The target was a BLUF domain-containing protein from Motilimonas.

Target sequence: MNLYRIVYASTLSESFNSQDIEHILASSRRNNKKQDVSGMLLFSHRYFLQCLEGSRDNINQTYQRILSDERHCRVTIVSYENVTQREFCAWSMGYVPESHLTRELLFKFSASATFDPYTLSNVSALALLKSLHGTVI

Starting binder sequence: NLADIFNEGLSPEQLKKLIAQLREYKKILDARHEIFKKVKEFGLSEEEKKKLMKDYDKKVEKLIEEMRKKQ

Modelled complex:
């Protein structure tokens, strides 16, 4: 089985502005489609939390581009694993804004009502993203 | 622009919600960027930067809560 999933967290660069979010959404959607990479991006006013699913080569190639993107920093792998099936199988990248994170939902998967993806376990991060899957844009 | 990215198959209602959400996030992100520009331009101290970021965080929490109520 050659299907893999990576989950990473990152922090918006100090230079990040509204035009950057527009460009990231367009670029991520285009790149993932061409490489058979699917997943979900949760974005906030401070952080990204993203899941990517696909072949090992495509995941690694995509992650290398993510690492080199100056629009965010402190890029940190939350998990990287071989999996048996896609959890986000829409053949594209889903996008969920922080406003979809209710206090109830945050308390379900973390010790606080504050979204800080660096404090999530790999299991909690994936479960949070799965619970938001039906609300993607 | 943003409408082109999300225009596929969205109802008029969904498109209105998307535009409104992104408009509010654009304001939040631009306000954050302006703070960091001021810190650099005026050489603000770490304490002054922390105060500006605390005030910004409080305003953002209110805006996010308002966005949650509109869902």

Every structure and binding outcome described here was predicted by computation, not measured.

## Step 1: Positions 5 and 60

Leucine in place of the binder's Ile5, with alanine in place of Val60, was predicted to be beneficial, and the pair entered the baseline. Ile5 had rested against target Glu22 and Ala26, whereas Leu5 made a backbone hydrogen bond to target Arg29. Ala60 still touched target His45, which gained contacts with binder Tyr56 and Ile64. The smaller side chain may have let the third helix settle closer, although neither mutation was tested alone.

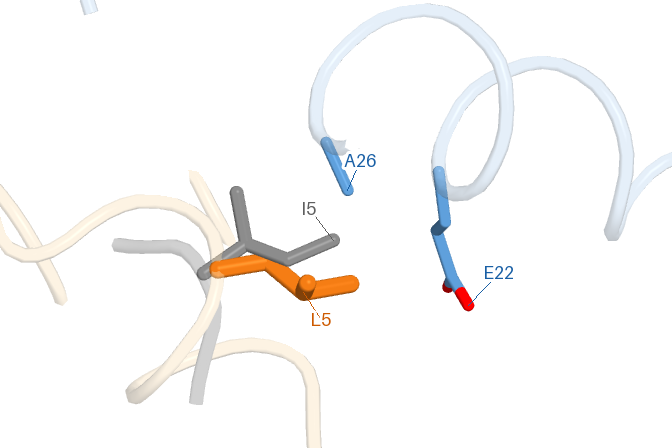
Leucine (orange) in place of Ile5 (gray), with target Glu22 and Ala26 (blue). The close-ups each come from a single predicted structure, whose polar contacts are dashed; the description keeps to bonds found in a majority of the models.

## Step 2: Positions 6 and 57

Tyrosine in place of Phe6 and glutamate in place of Asp57 were predicted to be neutral together, so the baseline stood. Tyr6 gave up the phenylalanine's packing against target Leu25, Tyr95 and Ile137. Glu57 preserved the negative charge, along with the hydrogen bond to target His45 and the salt bridge to target Arg46.

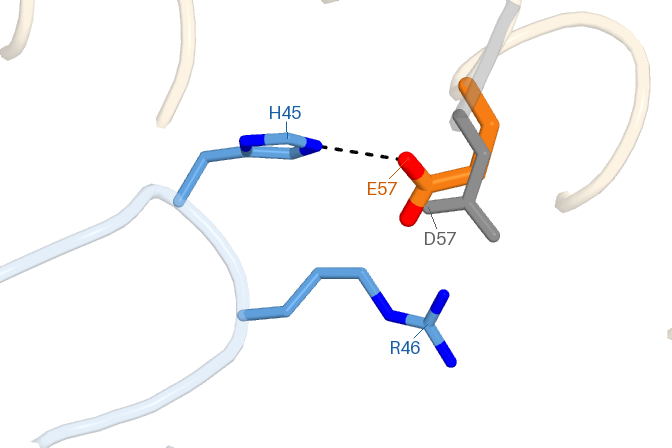
Glutamate in place of Asp57, with target His45 and Arg46.

## Step 3: Positions 25, 32 and 33

With methionine in place of Tyr25, tyrosine in place of Arg32 and alanine in place of His33, the design ranked far worse and was dropped. Tyr25 had lain against target Phe43, Ser44 and Glu98, Arg32 had hydrogen-bonded to the target backbone at Leu12 and Ser13, and His33 had covered target Ser15 through Asn17. The variant could not be placed reliably on the target, perhaps because so much of the second helix's binding face changed at once.

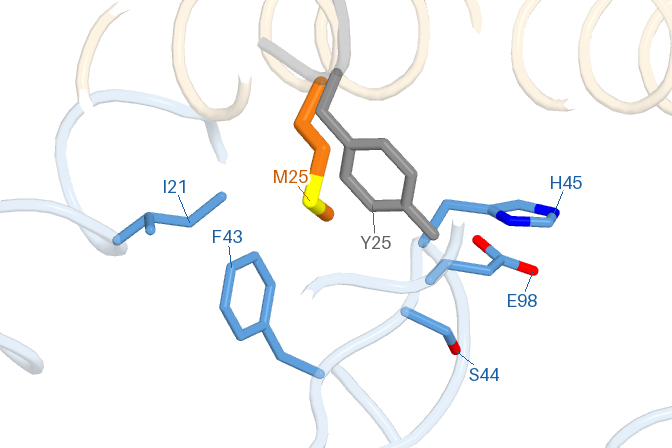
The site of methionine in place of Tyr25, with target Ile21, Phe43, Ser44, His45 and Glu98.

## Step 4: Positions 5 and 29

Arginine in place of Leu5, with isoleucine in place of Leu29, came out level in the prediction and was not kept. Arg5 traded the bond to target Arg29 for a salt bridge with target Glu22 and a hydrogen bond to target His23. Ile29 stayed on target Phe16 but exchanged the target's Ile21 for its Asn17 and Ser18. New polar contacts thus brought no net gain.

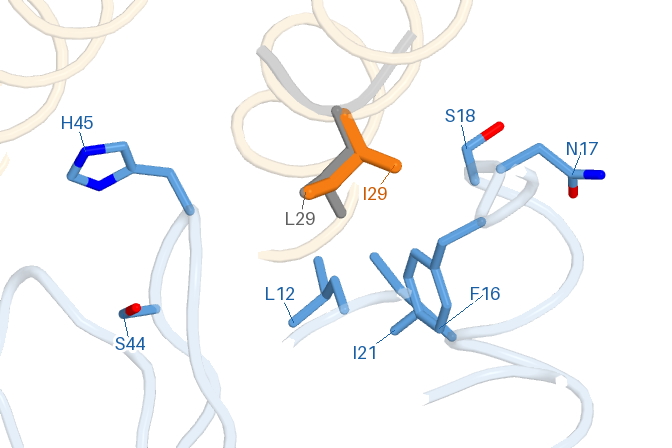
Isoleucine in place of Leu29, with target residues including Phe16, Asn17, Ser18 and Ile21.

## Step 5: Positions 8 and 64

Aspartate in place of Glu8 and leucine in place of Ile64 were predicted to be strongly deleterious as a pair and were discarded. Glu8 had only grazed target Lys33 and Ser92, while Ile64 had packed against target His45, Glu98 and Ser99. No dependable bound arrangement emerged. Altered branching at position 64 may have spoiled the fit, but the contacts did not explain so large a loss from conservative mutations.

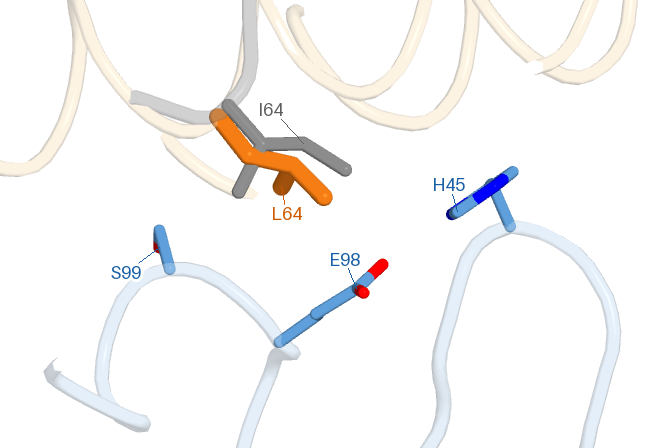
Leucine in place of Ile64, laid onto the baseline's pose, with target His45, Glu98 and Ser99.

## Step 6: Positions 2 and 10

Methionine in place of Leu2, with isoleucine in place of Leu10, ranked about the same, leaving the baseline unchanged. Met2 leaned on target Glu22 as leucine had, while Ile10, in a binder loop, lost touch with target Ile137. That loop contact appeared dispensable, or was offset by small gains elsewhere.

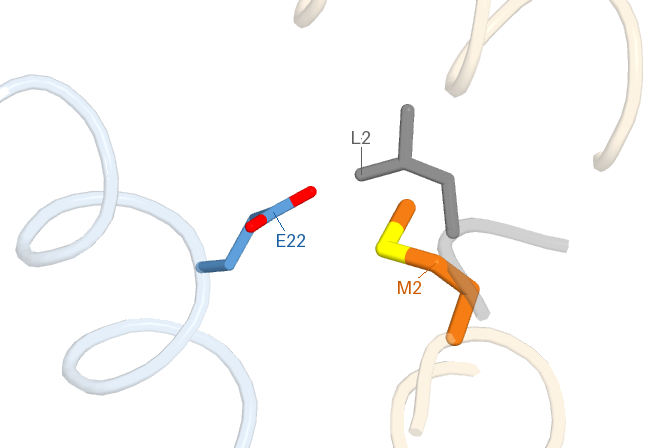
Methionine in place of Leu2, with target Glu22.

## Step 7: Positions 18 and 26

Glutamine in place of Leu18, with arginine in place of Lys26, was predicted to be neutral and was not carried forward. Gln18 still reached target Ile137. Arg26 reproduced the lysine's packing against target Ser18 and its salt bridge with target Glu22, as suited another long, positive side chain.

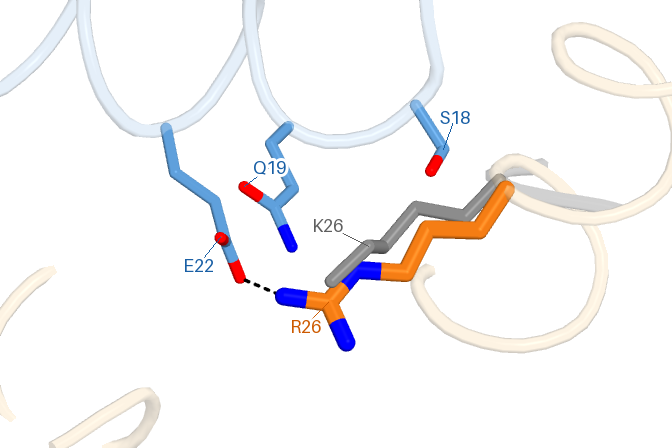
Arginine in place of Lys26, with target Ser18, Gln19 and Glu22.

## Step 8: Positions 5 and 6

Isoleucine in place of Leu5 and lysine in place of Phe6 left the ranking essentially unchanged, and the baseline stayed. Ile5 only brushed target Arg29, and Lys6 lost the ring's contacts with target Leu25, Tyr95 and Ile137. As in step 2, Phe6 seemed to matter less than its hydrophobic contacts suggested.

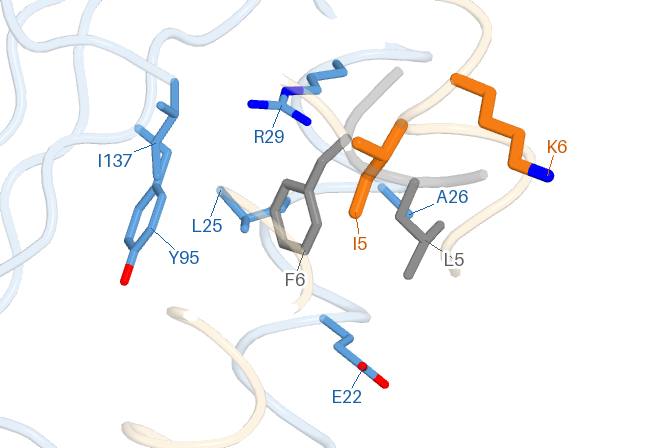
Isoleucine in place of Leu5 and lysine in place of Phe6, with target residues including Leu25, Arg29, Tyr95 and Ile137.

## Step 9: Positions 21 and 29

Glutamate in place of Gln21, with isoleucine in place of Leu29, came out ahead in the prediction and became the baseline. Gln21 had scarcely reached target Pro97, Ser99 and His100, whereas Glu21 hydrogen-bonded to the latter two. Ile29 kept target Phe16 and Ile21 and added target Asn17 and His45. Because Ile29 had been part of a neutral pair in step 4, the carboxylate, a good hydrogen-bond acceptor, was a plausible contributor, but its effect was not isolated.

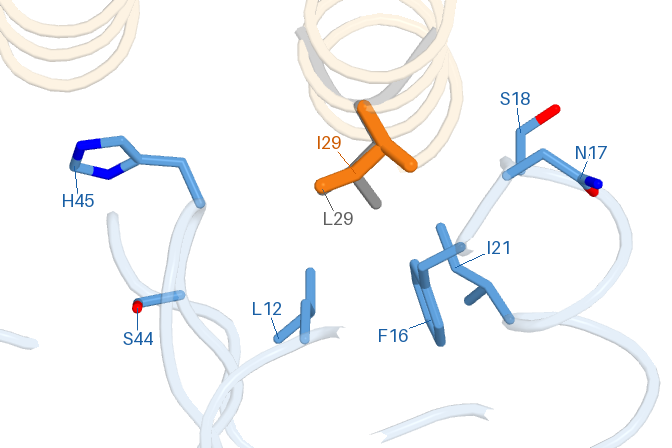
Isoleucine in place of Leu29, with target residues including Phe16, Asn17, Ile21 and His45.

## Step 10: Positions 24 and 33

The design with leucine in place of Glu24 and serine in place of His33 was expected to be a stronger binder, and both mutations were kept. Position 24 had no lasting target contact before or after. His33 had lain across target Ser15, Phe16 and Asn17, while the small Ser33 hydrogen-bonded to that loop's backbone at Phe16. Binder Leu18 also gained target Tyr95, though binder Glu21 lost its bond to target His100. Either a closer fit at the loop or an indirect effect of Leu24 could have been responsible.

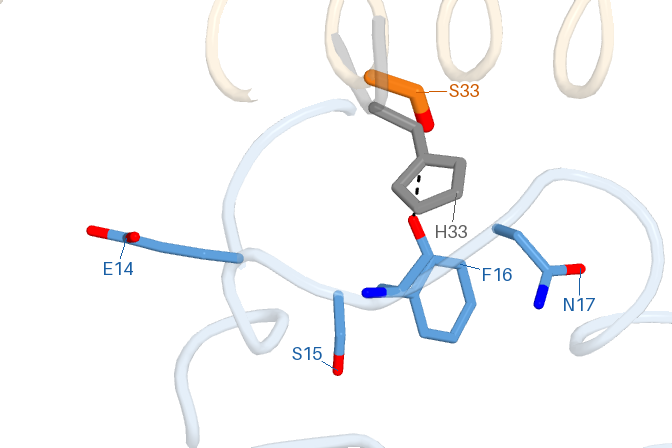
Serine in place of His33, with target Glu14, Ser15, Phe16 and Asn17.

## Step 11: Positions 36 and 53

Leucine in place of Phe36, with arginine in place of Met53, came out far behind in the prediction and was rejected. Leu36 still met target Glu14, but Arg53 lost the methionine's light contact with target Arg46. Binder Ser33 also lost its hydrogen bond, and binder Arg32 its packing against target Leu12. Removing the broad ring, or placing a positive charge near the target's arginine, may have unsettled this region.

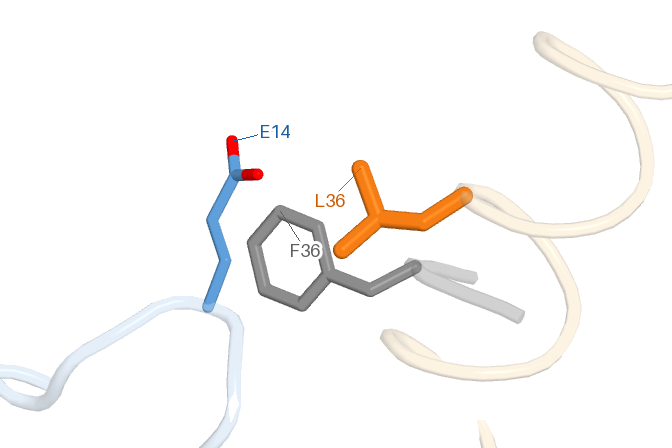
Leucine in place of Phe36, with target Glu14.

## Step 12: Positions 36 and 53

Arginine in place of Phe36, with leucine in place of Met53, ranked far worse, so the baseline held. Arg36 added a salt bridge with target Glu14, and Leu53 made no stable contact. The binder shifted, and its Tyr25 left target Phe16 and Ile21 for other contacts. Since leucine is uncharged, repulsion at position 53 could not explain both this step and the previous one. A simpler inference was that Phe36, Met53 or both supported the binding geometry.

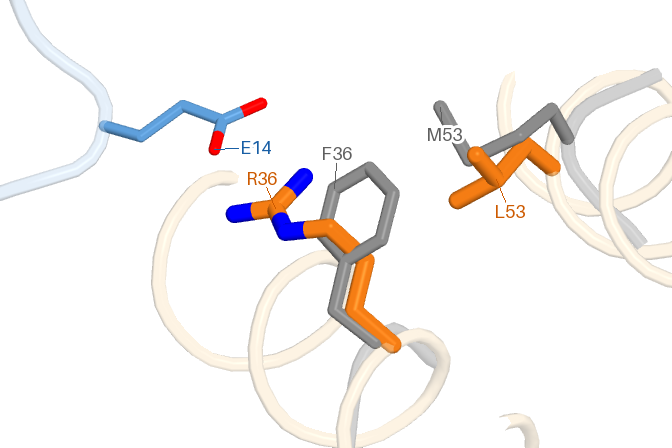
Arginine in place of Phe36 and leucine in place of Met53, with target Glu14 and the old binder laid onto the new pose.

## Step 13: Positions 25 and 32

With methionine in place of Tyr25 and leucine in place of Arg32, the variant was expected to be a weaker binder and was set aside. Met25 retained packing against target Ile21, Phe43 and Ser44 but lost the hydrogen bond to the Ser44 backbone. Leu32, lacking a side-chain donor, gave up the backbone bonds to target Leu12 and Ser13. Hydrophobic side chains apparently could not stand in for this pair of polar anchors.

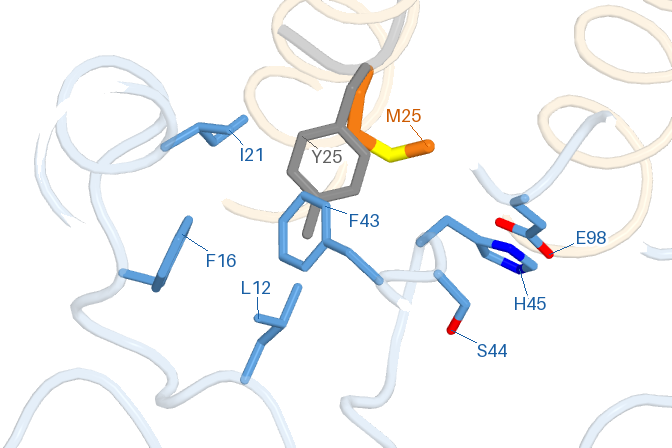
Methionine in place of Tyr25, with target residues including Phe16, Ile21, Phe43, Ser44 and His45.

## Step 14: Positions 22 and 49

Tyrosine in place of Leu22, with arginine in place of Lys49, was predicted to be deleterious and was not adopted. Leu22 had sat against the hydrophobic target residues Ile21 and Leu25. Tyr22 lost the latter and instead hydrogen-bonded to target Glu22. Arg49, despite keeping the charge, lost the salt bridge to target Glu14. Either loss could have accounted for the result.

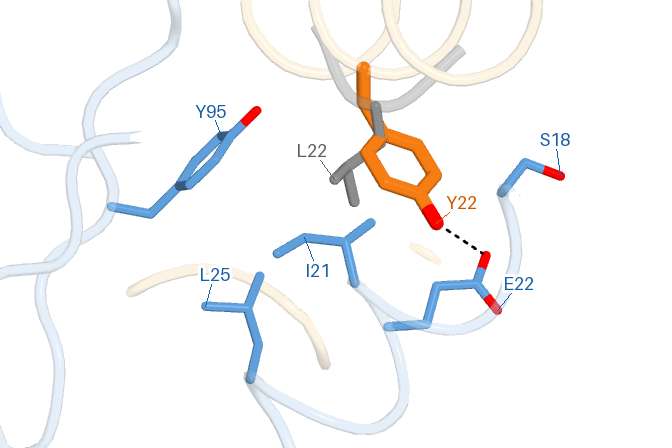
Tyrosine in place of Leu22, with target Ser18, Ile21, Glu22, Leu25 and Tyr95.

## Step 15: Positions 2 and 32

Lysine in place of Leu2 and glutamate in place of Arg32 put the design far behind in the prediction, and neither was kept. Position 2 was marginal to the interface in both designs. Glu32 abandoned target Leu12 and Ser13 for a salt bridge with target Arg46, and the binder moved, taking its Tyr25 off target Phe16 and Ile21. The charge reversal probably removed an anchor, since a carboxylate cannot donate hydrogen bonds to backbone carbonyls.

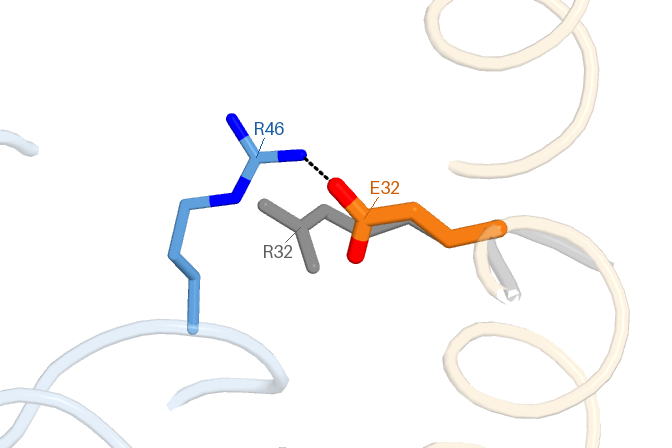
Glutamate in place of Arg32, with target Arg46 and the old binder laid onto the new pose.

## Step 16: Positions 5, 51 and 67

Phenylalanine in place of Leu5, alanine in place of Lys51 and phenylalanine in place of Met67 ranked better together and joined the baseline. Leu5 had by now only skimmed target Leu25, Ala26 and Arg29, whereas Phe5 packed against the first two. Phe67 kept the methionine's contact with target Ser99, and position 51 still had no persistent partner. The larger ring at position 5 may have covered the nonpolar patch more fully, but the three effects were not separated.

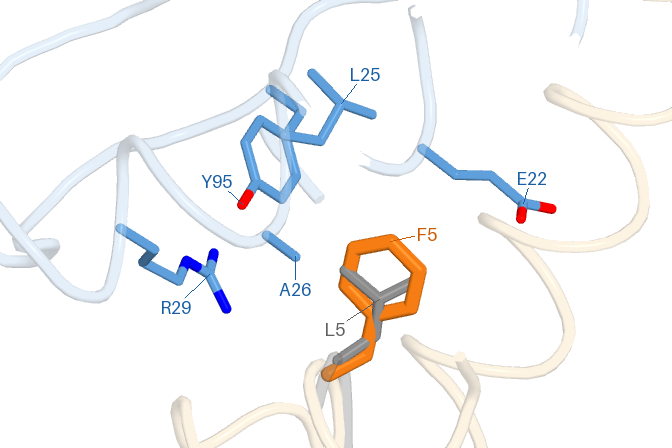
Phenylalanine in place of Leu5, with target Glu22, Leu25, Ala26, Arg29 and Tyr95.

## What the predictions favored

The design from step 16 was the best overall. It ranked far better than the start, and its interface was predicted with confidence.

Final binder sequence: NLADFFNEGLSPEQLKKLIAELRLYKKIIDARSEIFKKVKEFGLSEEEKKALMKDYDKKAEKLIEEFRKKQ

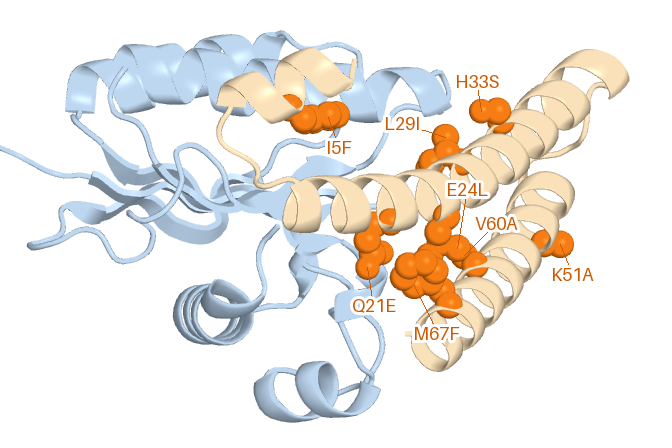
The final complex, with the target pale blue, the binder pale orange and side chains that differ from the start as orange spheres.

The predictions favored a binder whose second helix combined hydrophobic packing with hydrogen bonds to the target backbone. Its aliphatic Leu22 and Ile29 and aromatic Tyr25 together covered target Phe16, Ile21, Leu25 and Phe43. Tyr25 also bonded to the backbone of target Ser44, and binder Arg32 to that of target Leu12 and Ser13.

Around this core, the favored designs matched charges, with binder Lys26 opposite target Glu22, binder Lys49 opposite target Glu14 and binder Asp57 opposite target Arg46. Gains came in combinations that gave the binder an aromatic ring at position 5, a hydrogen-bond acceptor at 21, a small polar residue at 33 and a small side chain at 60. Binder positions 2, 6, 10 and 18 appeared more tolerant.

The predictions disfavored combinations that replaced the binder's Tyr25 and Arg32, Phe36 and Met53, Leu22 and Lys49, or Glu8 and Ile64, even when some of the mutations looked conservative. They also argued against trading established anchors for a new salt bridge, which did not compensate when the binder shifted and its Tyr25 lost target Phe16 and Ile21.